Scientist: Which surface of the target does this nanobody cover?

Colleague: It covers a patch of helices and loops on a transposase IS30-like HTH domain-containing protein from Bacillota. The patch offers leucines, a proline and aromatic rings for packing, with charged side chains and exposed backbone among them.

Scientist: Here are the sequences, each numbered sequentially rather than by an antibody scheme.

Target: MGQKLRYLGPEDRATIERLHNDRAPVALIAEKIGVHPATIYRELRNGYTGAVDKYGFRVYSAKVAQITAERNFQKSRGKRQAAL

Starting binder: EVQLVESGGGVVQPGGSLRLSCAASGFTPKPDTRYWYRQAAGIERELIASISTSGTALYVKSVKGRFTISRDNSENTMYLQMNSLRAEDTGLYYCAKLEPGGGADFDIDDPANFYWGQGTLVTVSS

In silico complex, binder last:
């Protein structure tokens, strides 16, 4: 299919947070959201708080992910260094 | 320790149905998400479905709409209802549960992090 990228919104991030807290595998989260698994892996990295819960699972926060995404967008737009 | 025992596999014609069970015994602490995997000959095990403690079910595209995962917490048992079976569904079906613990880099795709059943064979004759 065409190469249209689907961007994650606040409801997507809330869903990712809930499913990740339930130990859902990335492949299944990606299927539920309707994106490629790589998008979910990148989102989790952007939203990890740095903490580990009592079960050994990395803590993801939708709020942290949103902040990281906004920061990355500002860097990309303001730097336009990608013109390399 | 957790022990997982699958049952319900068998031989069925294309378009047929089977219901698999996975009985768990031992300590199963929350969050108690459980998984179905399958393995065809010559291929690595593939994840097909998961179900959370509260019953939230997720599926890969290839089985969505045909398979239904469910659980009965009073029996400590998970089920996989398989409808509209196809030849490509043939394989050894495993249930799995994550081991407790891990680190900041815990990877739920790593087989070493799971308790596994022995598998139950599903054959869809072509």
């Amino acid at each position: 299919m065409g190469q249209k990228l689907r961007y994650l919104g606040p409801e997507d991030r809330a869903t990712i947070e809930r499913l990740h807290n339930d130990r859902a595998p990335v492949a299944l989260i990606a299927e539920k959201i309707g994106v490629h698994p790589a998008t979910i892996y990148r989102e989790l990295r952007n939203g990890y708080t740095g903490a580990v819960d009592k079960y050994g699972f990395r803590v993801y926060s939708a709020k942290v992910a949103q902040i990281t995404a906004e920061r990355n967008f500002q860097k990309s737009r303001g730097k336009r260094q990608a013109a390399l | 320790e957790v022990q997982l025992v699958e049952s319900g596999g068998g031989v069925v014609q294309p378009g047929g149905s089977l219901r698999l069970s996975c009985a768990a015994s031992g300590f199963t602490p929350k969050p108690d998400t459980r998984y179905w995997y399958r393995q065809a000959a010559g291929i690595e095990r593939e994840l097909i479905a998961s179900i959370s403690t509260s019953g939230t079910a997720l599926y890969v595209k290839s089985v969505k709409g045909r398979f239904t995962i469910s659980r009965d917490n009073s029996e400590n048992t998970m089920y996989l209802q398989m409808n509209s079976l196809r030849a490509e569904d043939t394989g050894l079906y495993y249930c799995a549960k994550l081991e407790p613990g891990g680190g900041a880099d815990f990877d739920i795709d790593d087989p070493a992090n799971f308790y596994w059943g022995q598998g139950t064979l599903v054959t869809v004759s072509s």

How do they fit together?

Colleague: The structures come from a model and the binding effects are predicted by evaluating them, so neither is measured. The binder's CDR1 meets the target loop from Asp22 to Pro25 and also reaches Tyr55. CDR2 and nearby framework cover target Leu19, Leu28 and Lys32, while CDR3 lies along target Tyr55 to Arg58. Each round is compared with the parent sequence, meaning the best design so far.

Scientist: What happens on changing binder alanine 104 to proline?

Colleague: Predicted binding is about the same, so the parent sequence stays. Ala104, in CDR3, hydrogen bonds through its backbone to target Arg58. Proline restricts the backbone, but this variant cannot be placed reliably, so the fate of that bond is unknown.

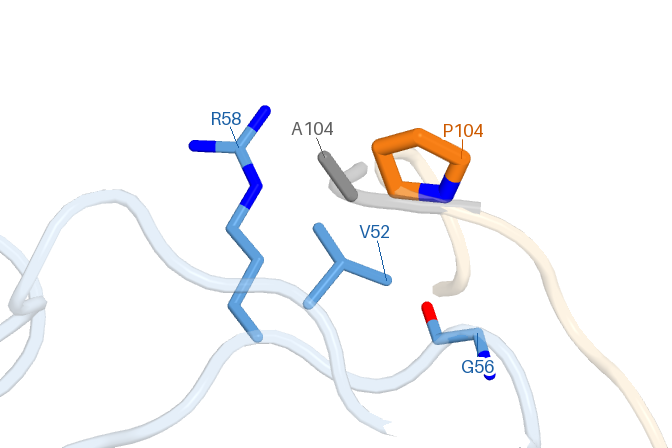
Alanine 104 to proline, with the old side chain gray, the new one orange, and target Val52, Gly56 and Arg58 blue. Each close-up shows one of several predicted models, with close polar atoms joined by dashes; only those that persist from model to model count as bonds in the text.

Scientist: And serine 50 to glutamate, in CDR2?

Colleague: Predicted binding is weaker. Ser50 only grazes target Pro25 and Leu28. The variant's pose is uncertain, but a longer, charged side chain plausibly fits badly beside those nonpolar residues.

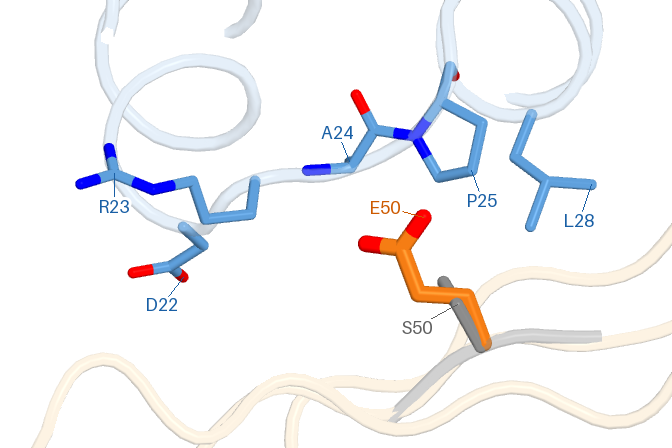
Serine 50 to glutamate, laid onto the earlier design's pose, near target Ala24, Pro25 and Leu28.

Scientist: What about leucine 58 to methionine?

Colleague: It leaves predicted binding essentially unchanged and is not kept. In CDR2, Leu58 rests against target Leu19, Leu28 and Lys32, and methionine retains the two leucines. Elsewhere, binder Pro31 trades target Tyr55 for Phe57, binder Phe27 picks up Tyr55, and binder Ser50 settles against target Pro25. These gains and losses may cancel.

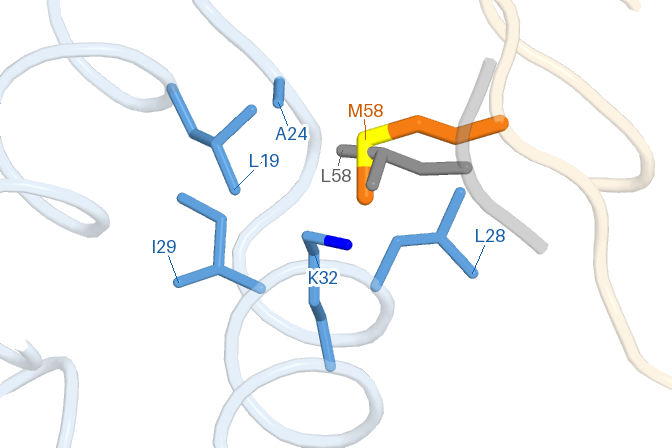
Leucine 58 to methionine beside target Leu19, Leu28 and Lys32.

Scientist: How does serine 50 to arginine fare?

Colleague: It gives weaker predicted binding. No dependable pose shows what replaces serine's light touch on target Pro25 and Leu28. Since both charges do poorly here, I suspect bulk or the cost of burying a charge, whatever its sign.

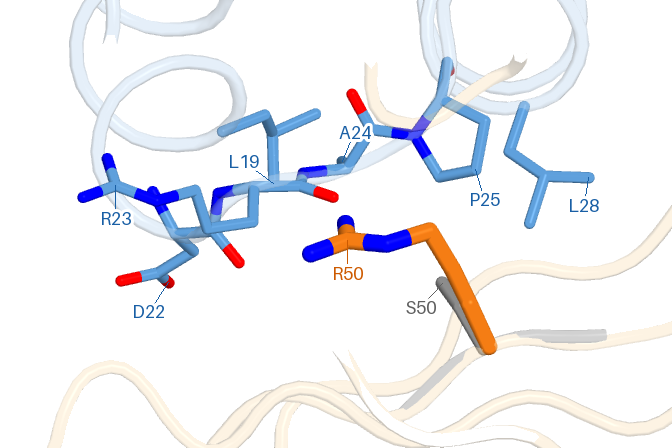
Serine 50 to arginine, overlaid on the earlier design's pose, with target Asp22, Pro25 and Leu28.

Scientist: What does phenylalanine 114 to tyrosine do?

Colleague: Predicted binding is stronger, and Tyr114 enters the parent sequence. In CDR3, Phe114 has no consistent target contact, whereas tyrosine, with its added hydroxyl, just reaches target Pro25. A salt bridge also appears between binder framework Lys64 and target Glu31. The benefit may be indirect, since such a faint touch explains little.

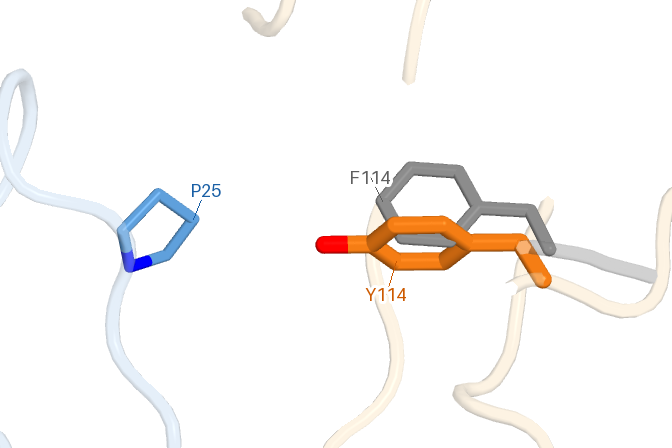
Phenylalanine 114 to tyrosine near target Pro25.

Scientist: And isoleucine 108 to tyrosine, also in CDR3?

Colleague: Here predicted binding is weaker. Ile108 nestles against target Arg23, Pro25 and Phe57, spanning two target loops. A large ring with a polar tip may not fit that space, though the variant's placement is too uncertain to confirm it.

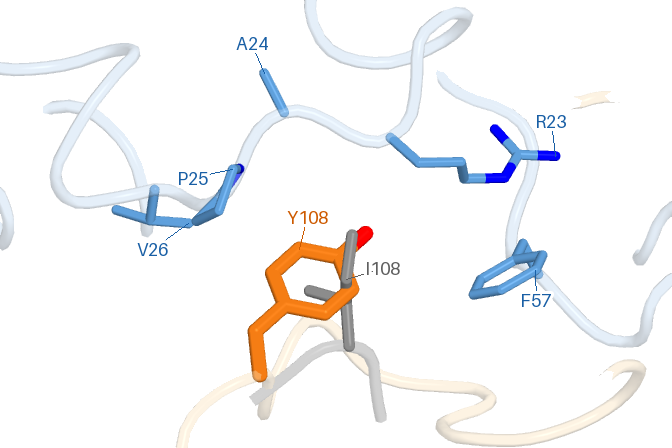
Isoleucine 108 to tyrosine among target Arg23, Pro25 and Phe57.

Scientist: What comes of leucine 58 to methionine with Tyr114 present?

Colleague: Predicted binding is far weaker this round. Leucine still lies against target Leu19, Leu28 and Lys32, but the methionine variant now has no trustworthy pose. The contacts don't explain the difference from its earlier neutral result. A change tolerated in one sequence need not be tolerated in a close relative.

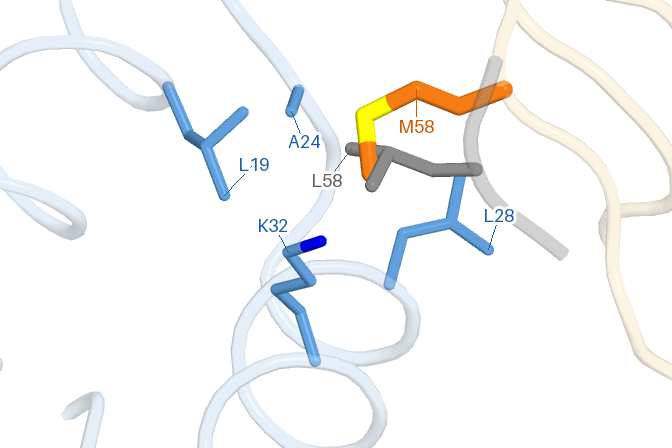
Leucine 58 to methionine with target Leu19, Ala24, Leu28 and Lys32.

Scientist: How about serine 52 to glycine?

Colleague: That makes predicted binding weaker. Ser52, in CDR2, sits against target Asp22, which glycine hardly reaches. Binder Thr33 gains packing with target Arg23, apparently too little to compensate. Removing the side chain probably costs a close fit and may loosen the loop.

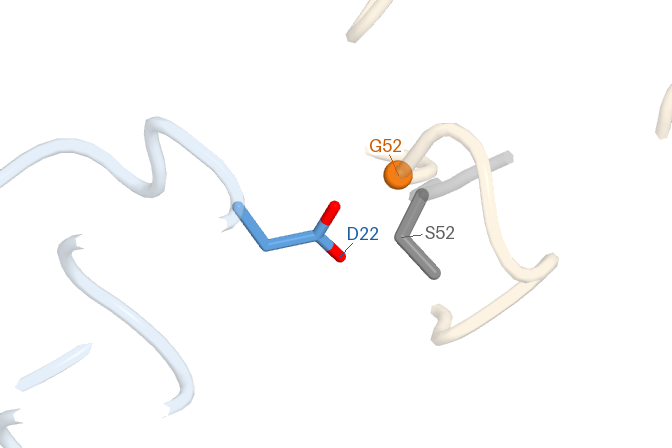
Serine 52 to glycine next to target Asp22.

Scientist: What is the effect of glycine 103 to phenylalanine?

Colleague: Weaker predicted binding. Gly103, in CDR3, skims target Val52 and Gly56. The variant has no reliable placement, so I can only infer that the ring crowds this approach or that the loop needs glycine's backbone freedom.

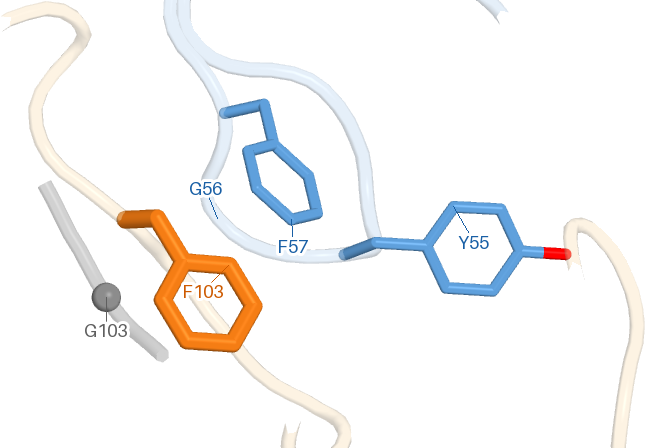
Glycine 103 to phenylalanine, laid onto the earlier design's pose, beside target Tyr55, Gly56 and Phe57.

Scientist: And alanine 104 to proline on the current parent sequence?

Colleague: Predicted binding comes out stronger, so Pro104 is carried forward with Tyr114. In this background Ala104 only brushes target Val52 and Arg58. Proline packs against Val52 and makes a backbone hydrogen bond to Arg58. Its ring adds nonpolar surface and may steady the loop, although its earlier neutral result suggests that the benefit depends on the surrounding sequence.

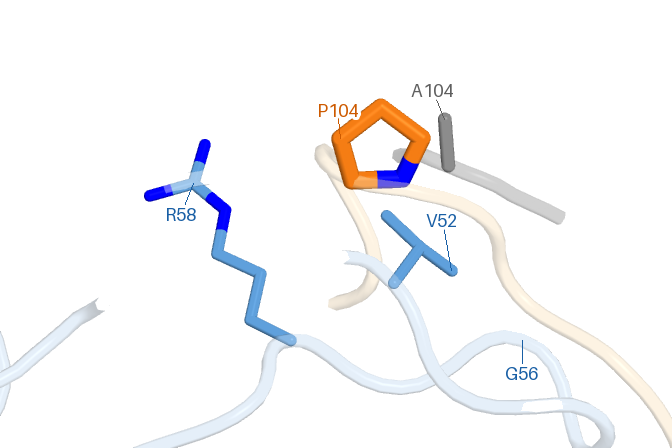
Alanine 104 to proline by target Val52, Gly56 and Arg58.

Scientist: What does serine 52 to histidine give?

Colleague: Predicted binding becomes weaker. Both side chains lie against target Asp22, so the contacts alone offer no explanation. Taken with glycine, the result suggests that this spot suits a small side chain better than a ring or none at all.

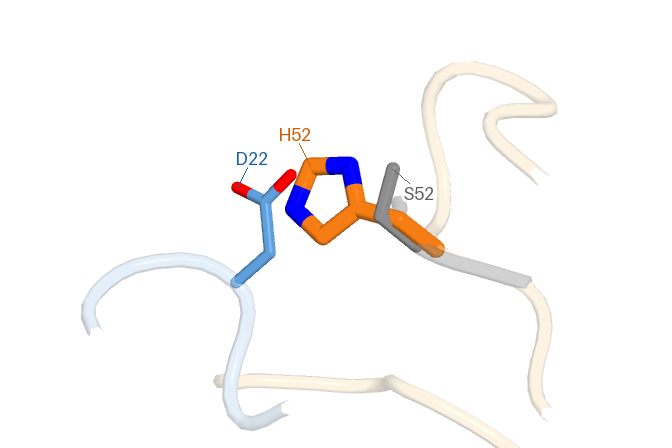
Serine 52 to histidine beside target Asp22.

Scientist: Suppose a round combines tyrosine 35 to glutamine, glycine 102 to isoleucine and aspartate 109 to leucine?

Colleague: Together they make predicted binding weaker. In CDR1, Gln35 keeps tyrosine's packing with target Pro25 but loses its hydrogen bond to the Arg23 backbone. In CDR3, Ile102 gives up glycine's light contact with target Tyr55 and Gly56, and Leu109 loses aspartate's hydrogen bond to target Tyr41.

The pose shifts too. Binder Thr33 gains a bond to the target Arg23 backbone and packs with Arg23 and Pro25, while binder Pro31 and Leu98 leave Arg23 and binder Leu58 leaves target Lys32. The lost hydrogen bonds may matter, but no single change can be blamed.

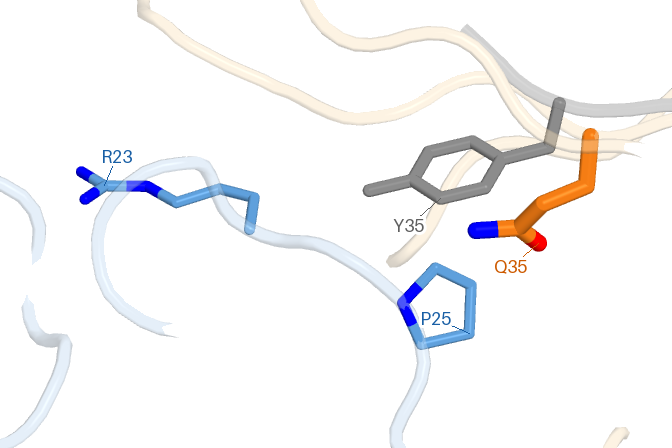
Tyrosine 35 to glutamine with target Arg23 and Pro25.

Scientist: And tyrosine 35 to aspartate alone?

Colleague: Predicted binding is much weaker. Aspartate loses the bond to the target Arg23 backbone and scarcely meets Pro25. Binder Thr33, Ser50 and Asp109 gain packing with target Arg23, Pro25 and Tyr41, respectively, without making up the loss. Tyrosine probably suits the site because its ring covers the proline while its hydroxyl reaches the backbone.

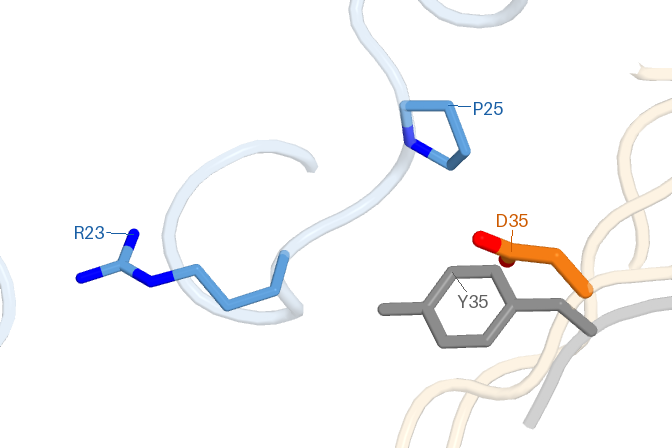
Tyrosine 35 to aspartate near target Arg23 and Pro25.

Scientist: What about tyrosine 35 to serine, phenylalanine 106 to glycine and isoleucine 108 to valine together?

Colleague: The combination has weaker predicted binding. Ser35 loses the bond to target Arg23 and only grazes Pro25. In CDR3, Gly106 gives up packing with target Phe57 for a faint touch on Arg58, and Val108 meets target Pro25 and Val26 where isoleucine meets Arg23 and Pro25.

Binder Thr33 again gains its bond to target Arg23 and packing with Arg23 and Pro25, but binder Leu98 loses target Arg23 and Phe57, and binder Leu58 loses target Lys32. All three side chains shrink, probably leaving the interface underfilled, though their effects cannot be separated.

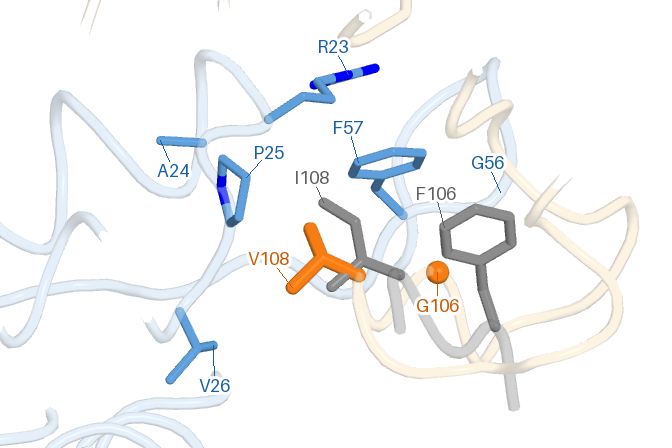
Isoleucine 108 to valine and phenylalanine 106 to glycine, with target Arg23, Pro25, Val26 and Phe57.

Scientist: How do lysine 30 to glycine, glutamate 99 to arginine and aspartate 105 to leucine fare together?

Colleague: Predicted binding is far stronger, and all three join the parent sequence. In CDR1, Gly30 brushes target Tyr55 just as lysine does, while neighboring binder Pro29 now packs against that ring. In CDR3, Arg99 lightly touches target Phe57, where glutamate has no steady partner. Neither residue at 105 holds a contact, since the starting salt bridge from Asp105 to target Arg58 is already absent.

These small differences don't account for so large a gain. Glycine might let CDR1 settle, or removing two negative charges might alter CDR3, but no variant isolates either idea.

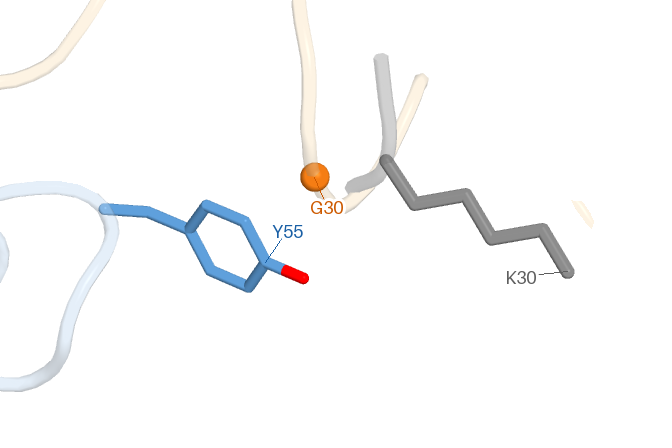
Lysine 30 to glycine beside target Tyr55.

Scientist: What does tyrosine 35 to aspartate do in this background?

Colleague: Once more, predicted binding is far weaker. The bond to the target Arg23 backbone disappears and packing with Pro25 dwindles. Binder Ile108 also loses Arg23, although binder Pro31 and Thr33 gain packing with target Asp22 and Arg23, respectively. In both backgrounds, a short, charged side chain seems unable to replace tyrosine's reach and flat surface.

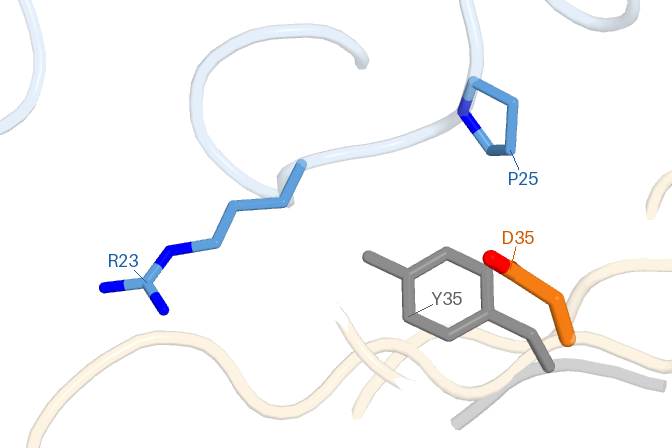
Tyrosine 35 to aspartate alongside target Arg23 and Pro25.

Scientist: And serine 50 to leucine?

Colleague: It makes predicted binding much weaker. Serine just grazes target Leu28, whereas leucine packs against Ala24 and Leu28, and binder Phe106 gains a backbone hydrogen bond to target Arg58. However, binder Leu58 loses target Lys32, and binder Lys64 comes close to that same positively charged residue. With glutamate and arginine also unfavorable here, size is the likeliest common problem.

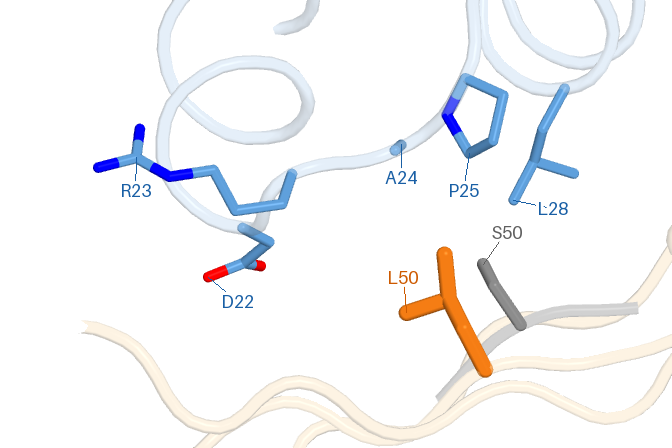
Serine 50 to leucine among target Ala24, Pro25 and Leu28.

Scientist: Which design ranks best overall?

Colleague: The one carrying lysine 30 to glycine, glutamate 99 to arginine, alanine 104 to proline, aspartate 105 to leucine and phenylalanine 114 to tyrosine. Its predicted binding is far stronger than the starting binder's, and its interface is modelled with confidence.

Its sequence is: EVQLVESGGGVVQPGGSLRLSCAASGFTPGPDTRYWYRQAAGIERELIASISTSGTALYVKSVKGRFTISRDNSENTMYLQMNSLRAEDTGLYYCAKLRPGGGPLFDIDDPANYYWGQGTLVTVSS

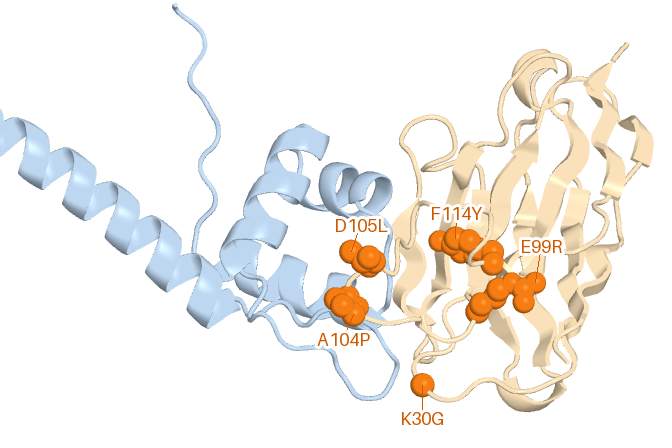
The whole final complex, with the target pale blue, the binder pale orange, and side chains that differ from the start as orange spheres.

Scientist: So what does this target want from a binder?

Colleague: The predictions favor a close fit around target Asp22 to Pro25. Binder Tyr35 has the clearest support, covering Pro25 and bonding to the Arg23 backbone. Around it, binder Thr33 bonds to the target Asp22 backbone, small serines suit positions 50 and 52, and nonpolar Pro31, Leu98 and Ile108 lie against target Arg23. Binder Leu47 and Leu58 cover the neighboring helical surface, and binder Asp109 supplies a hydrogen bond to target Tyr41.

Along the target's other loop, they favor binder Pro29 and Pro31 against target Tyr55, aromatic Phe106 against target Phe57, and Pro104 against target Val52, with binder Gly101 and Gly103 pairing backbone to backbone. They also favor binder Tyr114 and, as a group, Gly30, Arg99 and Leu105, despite little direct contact.

In the binder, the predictions argue against shortening Tyr35, especially to aspartate, adding bulk at 50, 52, 103 or 108, removing the side chain at 52, or treating methionine as interchangeable with Leu58.